Interviewer: The target is an archaeal protein containing a 4'-phosphopantetheinyl transferase domain.

Its sequence, possibly just one domain, is: MTIKNRGVIGVGIDIEDISRFRKMSFNKNKEFYRKIFTDNEINYCTKKINLAQHFTARFCAKEAFIKAFPKTSKNKLPNYKDIEILTINGKPLVKYHNKMYNLSISHDKDKAVAVVIIT

The starting minibinder is: SEEEWEEFAERLRRLVRRAIREAVEAFASEMPRERGVKVVFEVRLELDEEGNVIDVEAEIRKA

Backbone model:
């Protein structure tokens, strides 16, 4: 087919070690976290027992989205704070500039993986 | 040991495969007219000796 995947604009994957956010804890690094995560994300994640895992998953998702997002000479990379990871009916989604994008997240005790395919 | 590395690698493969499968399934549902299309998702991983991820790249294409 000569038309280059007109249904897929971009793909991104990211893998992050959960230990990174355990070592750089929220309570000692609040300004760093507020540069990356929205207030809603912070409120959600800080209420979890495994808060490092939840922050890692969201950071991982943001990185995957940035990698997937169309790159043009006029577009700047998305800012972390403009990207919000939501959970709707138990399913994660990316919200960016009032648009919703599909997101897949998987994790174990050590790592999180996020995949974004933009169509 | 090789056994420990193999178990680690298999766990990582399962984690990544699950995420990719779910993402690909969502993508396929958005393109219902392309029945019989093969999609190839290629992932390259680089790990350090401690098992931390140094780099990850992915490509998707029609086969």
């Amino acid at each position: 087919m000569t038309i280059k995947n007109r249904g897929v604009i971009g793909v991104g994957i990211d893998i992050e070690d959960i230990s990174r956010f355990r070592k750089m804890s929220f309570n000692k690094n609040k300004e760093f976290y507020r540069k990356i995560f929205t207030d809603n994300e912070i409120n959600y994640c800080t209420k979890k027992i495994n808060l490092a895992q939840h922050f890692t998953a969201r950071f991982c998702a943001k990185e995957a989205f940035i990698k997937a997002f169309p790159k043009t000479s006029k577009n700047k990379l998305p800012n972390y704070k403009d990207i919000e990871i939501l959970t709707i009916n138990g399913k994660p989604l990316v919200k960016y500039h009032n648009k919703m994008y599909n997101l897949s997240i998987s994790h174990d005790k050590d790592k999180a993986v996020a995949v974004v395919i933009i169509t | 040991s090789e056994e420990e590395w193999e178990e680690f690698a298999e766990r990582l493969r399962r984690l990544v495969r699950r995420a990719i499968r779910e993402a690909v399934e969502a993508f396929a549902s958005e393109m219902p007219r392309e029945r019989g299309v093969k999609v190839v998702f290629e992932v390259r991983l680089e790990l350090d000796e401690e098992g931390n991820v140094i780099d990850v790249e992915a490509e998707i294409r029609k086969a």

What is the site like?

Designer: It is mostly a face of strands, where the target's greasy Val11, Ile13, Ile15, Val113, Val115 and Ile117 lie beside its polar Asn102, Ser104 and Ser106 and a charged loop. The binder covers it with a helix and two strands. All structures and binding outcomes here are computed, and none is measured.

Interviewer: The first step pairs E30Y in the helix with N52R in a loop. What happens?

Designer: Predicted binding is about the same, so the starting design remains the running best. The binder's Glu30 hydrogen-bonds to target Asn102, which tyrosine only grazes. The new Arg52 rests against target Asp17 but also nears the like charge of target Lys23, so these effects may cancel.

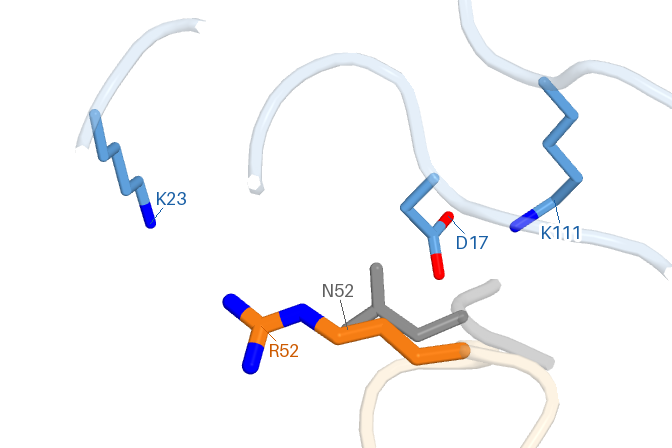
N52R near target Asp17, Lys23 and Lys111, with the old side chain gray, the new one orange and target residues blue. These views use one predicted model apiece and draw its polar contacts as dashes; only those that persist from model to model count as bonds in the text.

Interviewer: What about R11K with I20W, both in the helix?

Designer: That is a large predicted loss, with no reliable pose. The binder's Arg11 forms salt bridges with target Asp108 and Asp110, while its Ile20 just brushes target Val115. Lysine may bridge the acids less well, or tryptophan may be too bulky; the pair cannot tell us which.

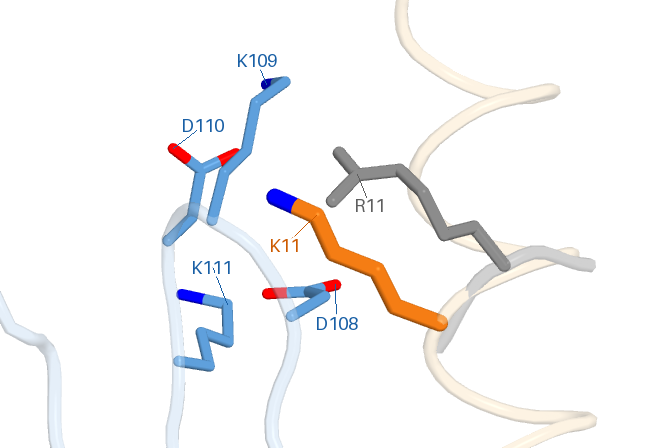
R11K laid onto the earlier pose, near target Asp108, Lys109 and Asp110.

Interviewer: And I20H alone?

Designer: It is predicted to weaken binding, and its placement is uncertain. Although the binder's Ile20 hardly reaches target Val115, a polar ring may sit badly by that greasy surface or disturb the binder's own core.

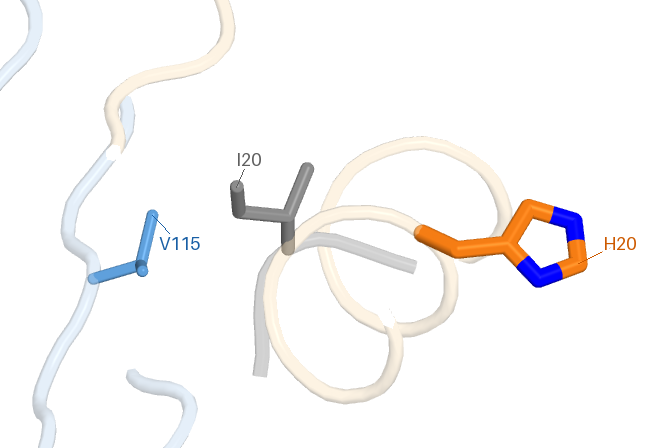
I20H laid onto the earlier pose, beside target Val115.

Interviewer: How do A23R in the helix and I60H in the second strand fare?

Designer: They make a much poorer predicted binder, with no dependable pose. The binder's Ala23 sits against target Val115 and Ile117, and its Ile60 against target Val11. Both changes bring polar groups onto hydrophobic surface, so either could be responsible.

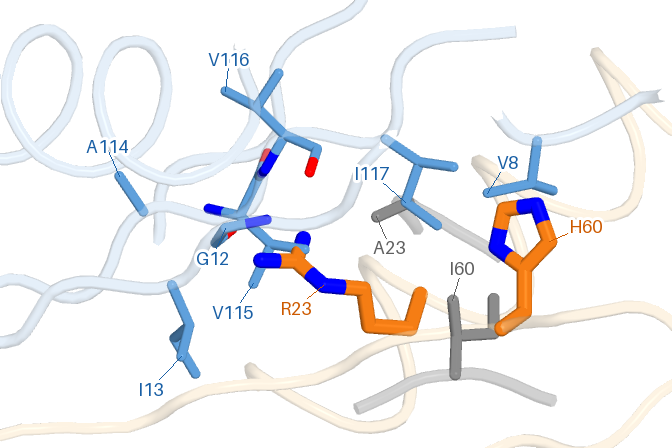
A23R and I60H laid onto the earlier pose, near target Val8, Ile13, Val115 and Ile117.

Interviewer: What does K62V do, late in the second strand?

Designer: It gives a large predicted gain and becomes the running best. The binder's Lys62 scarcely meets target Asn5, whereas Val62 hydrogen-bonds to it through the backbone. Valine favors strand geometry, so it may steady this end. The binder's Leu15, Arg18 and Ala58 also gain contact with target Asp108, Ser106 and Val11, respectively.

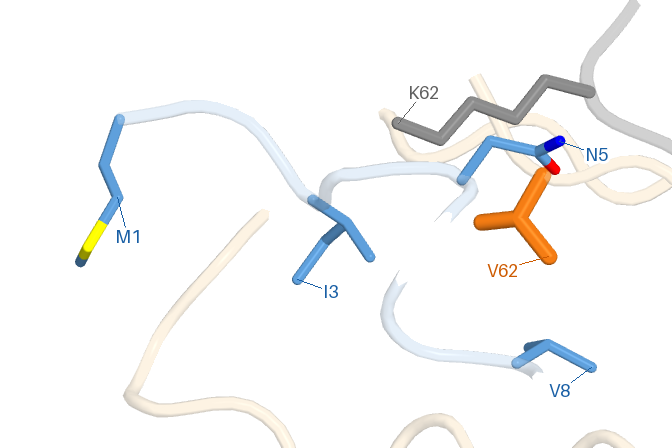
K62V with target Met1, Ile3, Asn5 and Val8.

Interviewer: What comes of N52Y in the loop?

Designer: Predicted binding weakens sharply, and no convincing pose emerges. The binder's Asn52 only skims target Asp17, so the contacts do not explain it. Arginine was tolerated here alongside E30Y, which argues against size alone.

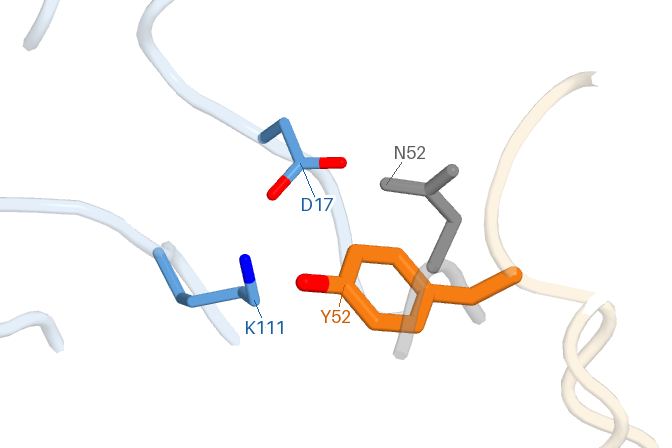
N52Y near target Asp17 and Lys111.

Interviewer: And A23Q together with N52A?

Designer: The result is a poorer predicted binder. The binder's Gln23 keeps alanine's contacts and spreads to target Asn102, Leu103, Ser104 and Val116, while its Ala52 stays marginal. Burying an amide may cost more than the added contact returns, though the loop change could also matter.

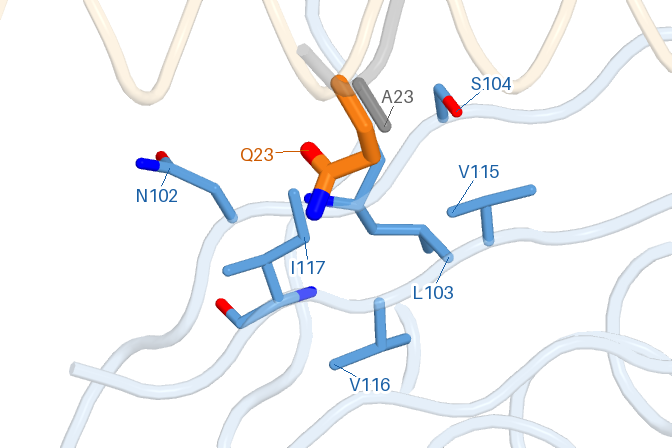
A23Q among target Asn102, Ser104, Val115 and Ile117.

Interviewer: What about F41Y, in the first strand?

Designer: That brings a large predicted loss. The binder's Phe41 nestles against target Val11, Val115 and Ile117, but tyrosine holds no lasting contact, and the binder's Val43 also leaves target Ile13. The added hydroxyl probably finds neither room nor a partner in this greasy patch.

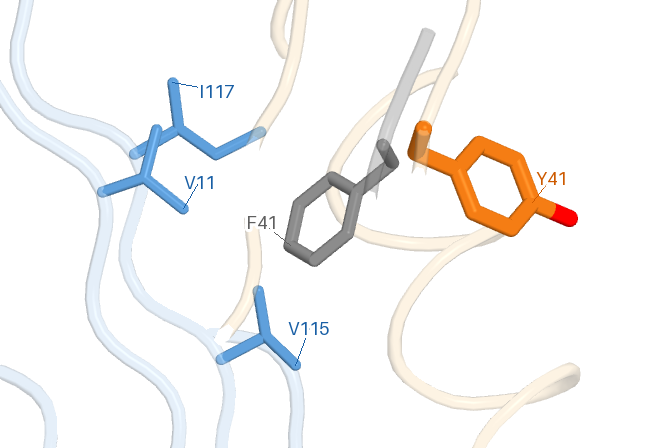
F41Y with target Val11, Val115 and Ile117.

Interviewer: How do V16I and A26M work out in the helix?

Designer: They are predicted to strengthen binding, and both join K62V in the running best. The binder's Ile16 settles against target Ile15, which valine only brushed. Its Met26 reaches target Asn102 and Ser104, where alanine had no stable contact in the previous running best. Both plausibly fill gaps, but their contributions cannot be separated.

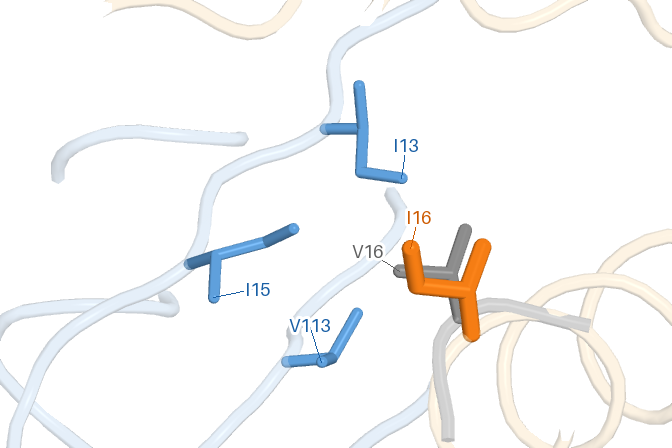
V16I with target Ile13, Ile15 and Val113.

Interviewer: What if A23Y is combined with I60T?

Designer: The predicted loss is large. The binder's Tyr23 touches more of the target than alanine and hydrogen-bonds to the backbone of target Ile117. Its Thr60 keeps target Val11 but loses isoleucine's contact with target Ile117 and backbone bond to target Asn5. The binder's Leu15 and Glu22 lose hydrogen bonds too, suggesting that the pair shifts the helix.

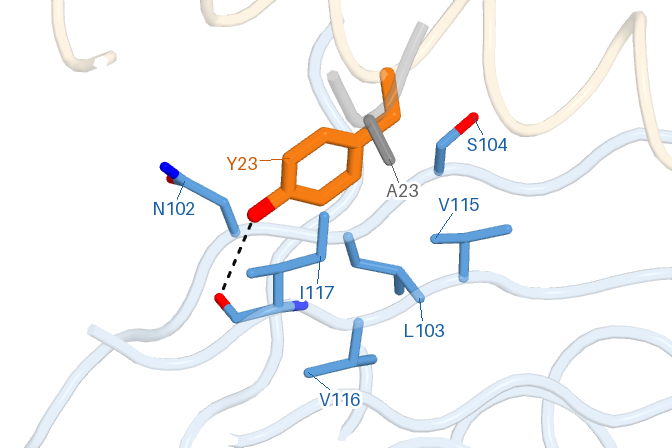
A23Y among target Asn102, Ser104, Val115 and Ile117.

Interviewer: What does V37E do, in the loop after the helix?

Designer: It makes a poorer predicted binder. The binder's Val37 has no persistent target contact, and glutamate adds a salt bridge to target Arg6. However, the binder's Val62 stops resting against target Asn5. An exposed salt bridge may be worth too little to offset that.

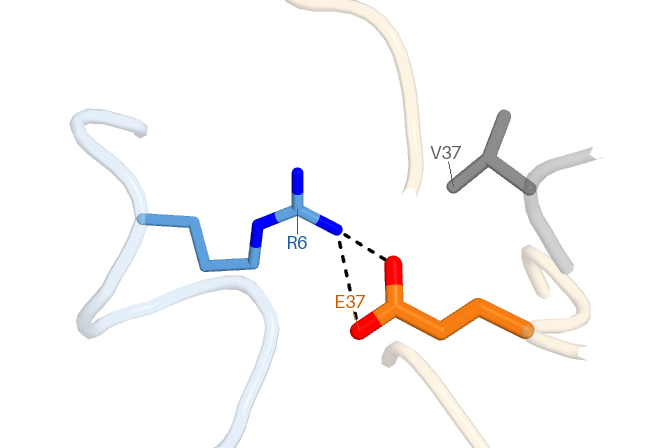
V37E near target Arg6, with the old binder laid onto the new pose.

Interviewer: And V37E with its neighbor K38R?

Designer: This is also a predicted loss against the running best. The same salt bridge forms and the same Val62 contact disappears. Neither lysine nor arginine at binder position 38 engages the target consistently.

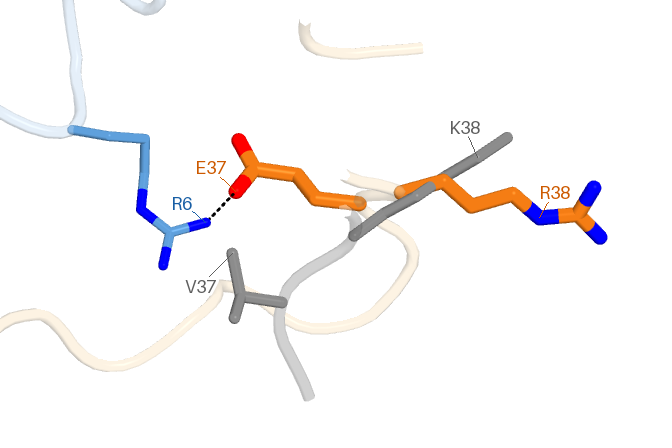
V37E and K38R near target Arg6, with the old binder laid onto the new pose.

Interviewer: What about E22D in the helix and A58K in the second strand?

Designer: Together they are predicted to weaken binding greatly. The binder's shorter Asp22 loses glutamate's hydrogen bond to target Ser104. Its Lys58 keeps alanine's contacts with target Val11 and Ile13 and bonds to Val11's backbone, but its Phe41 loses target Val115 and Ile117. Lysine may pry the strands away, though neither change is isolated.

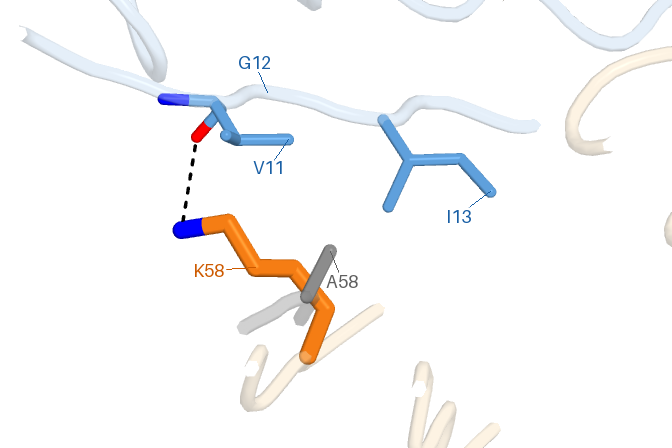
A58K with target Val11, Gly12 and Ile13.

Interviewer: How does L15V fare in the helix?

Designer: Predicted binding hardly moves, and the running best keeps leucine. The binder's Val15 retains the backbone bond to target Ser106 and contact with target His107 and Val113, giving up target Asp108 and Lys111. A new hydrogen bond from the binder's Arg18 to target Ser106 may compensate.

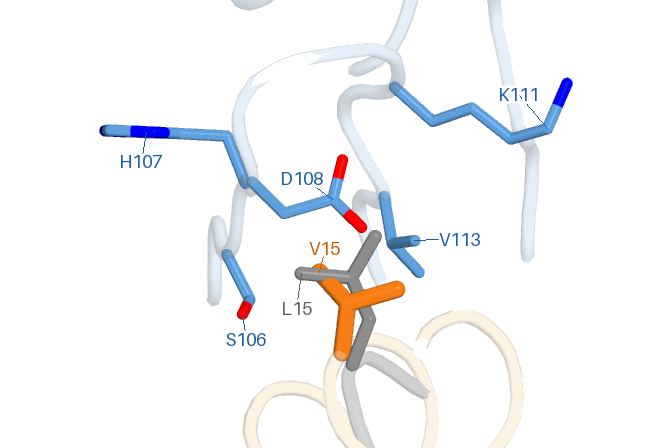
L15V with target Ser106, His107, Asp108, Lys111 and Val113.

Interviewer: And M26I with I60Y?

Designer: They yield a far poorer predicted binder. The binder's Ile26 keeps target Asn102 but loses methionine's reach to target Ser104. Its Tyr60 meets target Val8 and Val11, losing target Ile117 and the backbone bond to target Asn5. Either the shorter reach or the bulkier ring could be at fault.

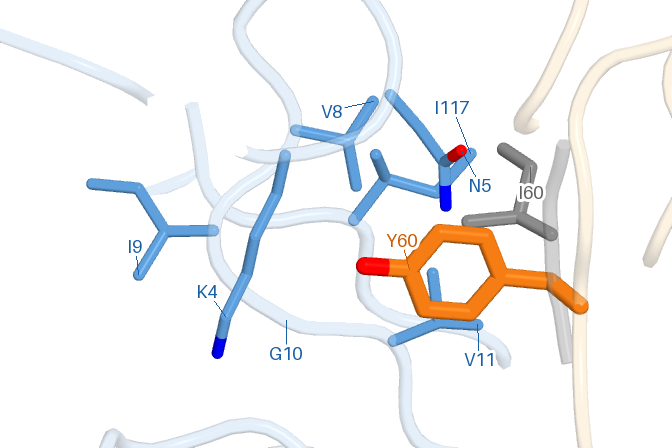
I60Y near target Asn5, Val8, Val11 and Ile117.

Interviewer: What happens with F8N, early in the helix?

Designer: There is no clear predicted difference, so it is not carried forward. The binder's Phe8 leans on target Lys111, while asparagine makes no lasting contact, suggesting that this edge contributes little. The binder's Val62 loses contact with target Asn5 here too, so that alone probably does not explain the V37E results.

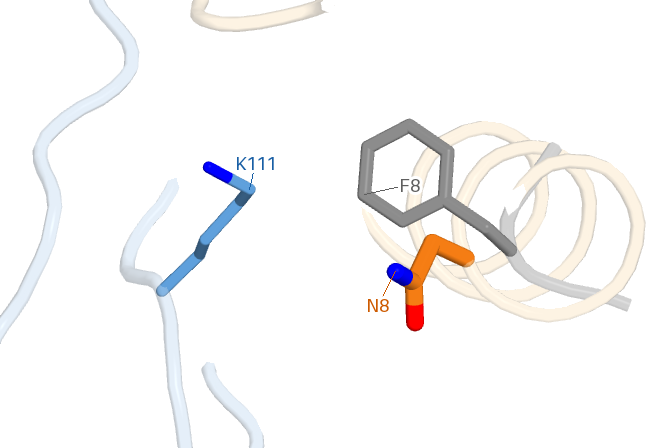
F8N beside target Lys111.

Interviewer: Which design is best overall?

Designer: The one carrying K62V, V16I and A26M. It is a much better predicted binder than the start, with a confidently modelled interface.

Its sequence is: SEEEWEEFAERLRRLIRRAIREAVEMFASEMPRERGVKVVFEVRLELDEEGNVIDVEAEIRVA

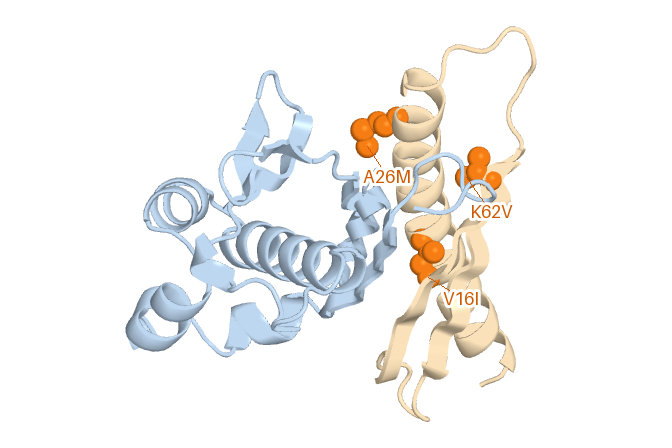
The final complex, with the target pale blue, the binder pale orange and the side chains that differ from the start as orange spheres.

Interviewer: So what does this target want from a binder?

Designer: The predictions favor close hydrophobic cover of its strands. The binder's Phe41, Ala23 and Ile60 cover the patch of target Val11, Val115 and Ile117, while its Val43, Val56 and Ala58 cover target Ile13. Binder position 15 accepts leucine or valine against target Val113, and Ile16 with Met26 extends the fit. Valine at position 62 suits the strand end, where the backbone bonds to target Asn5.

Around that core, the favored design keeps its Arg11 by target Asp108 and Asp110, and its Glu22 within reach of target Ser104. Binder position 8 seems less demanding.

The predictions disfavor tyrosine at binder positions 41 and 52, histidine at 20 and glutamate at 37. Larger side chains at 23 and 58 and replacements for Ile60 also look risky, though each appears only in paired changes. Extra contacts alone are no reason to expect stronger binding, especially when they put polar groups on the greasy face.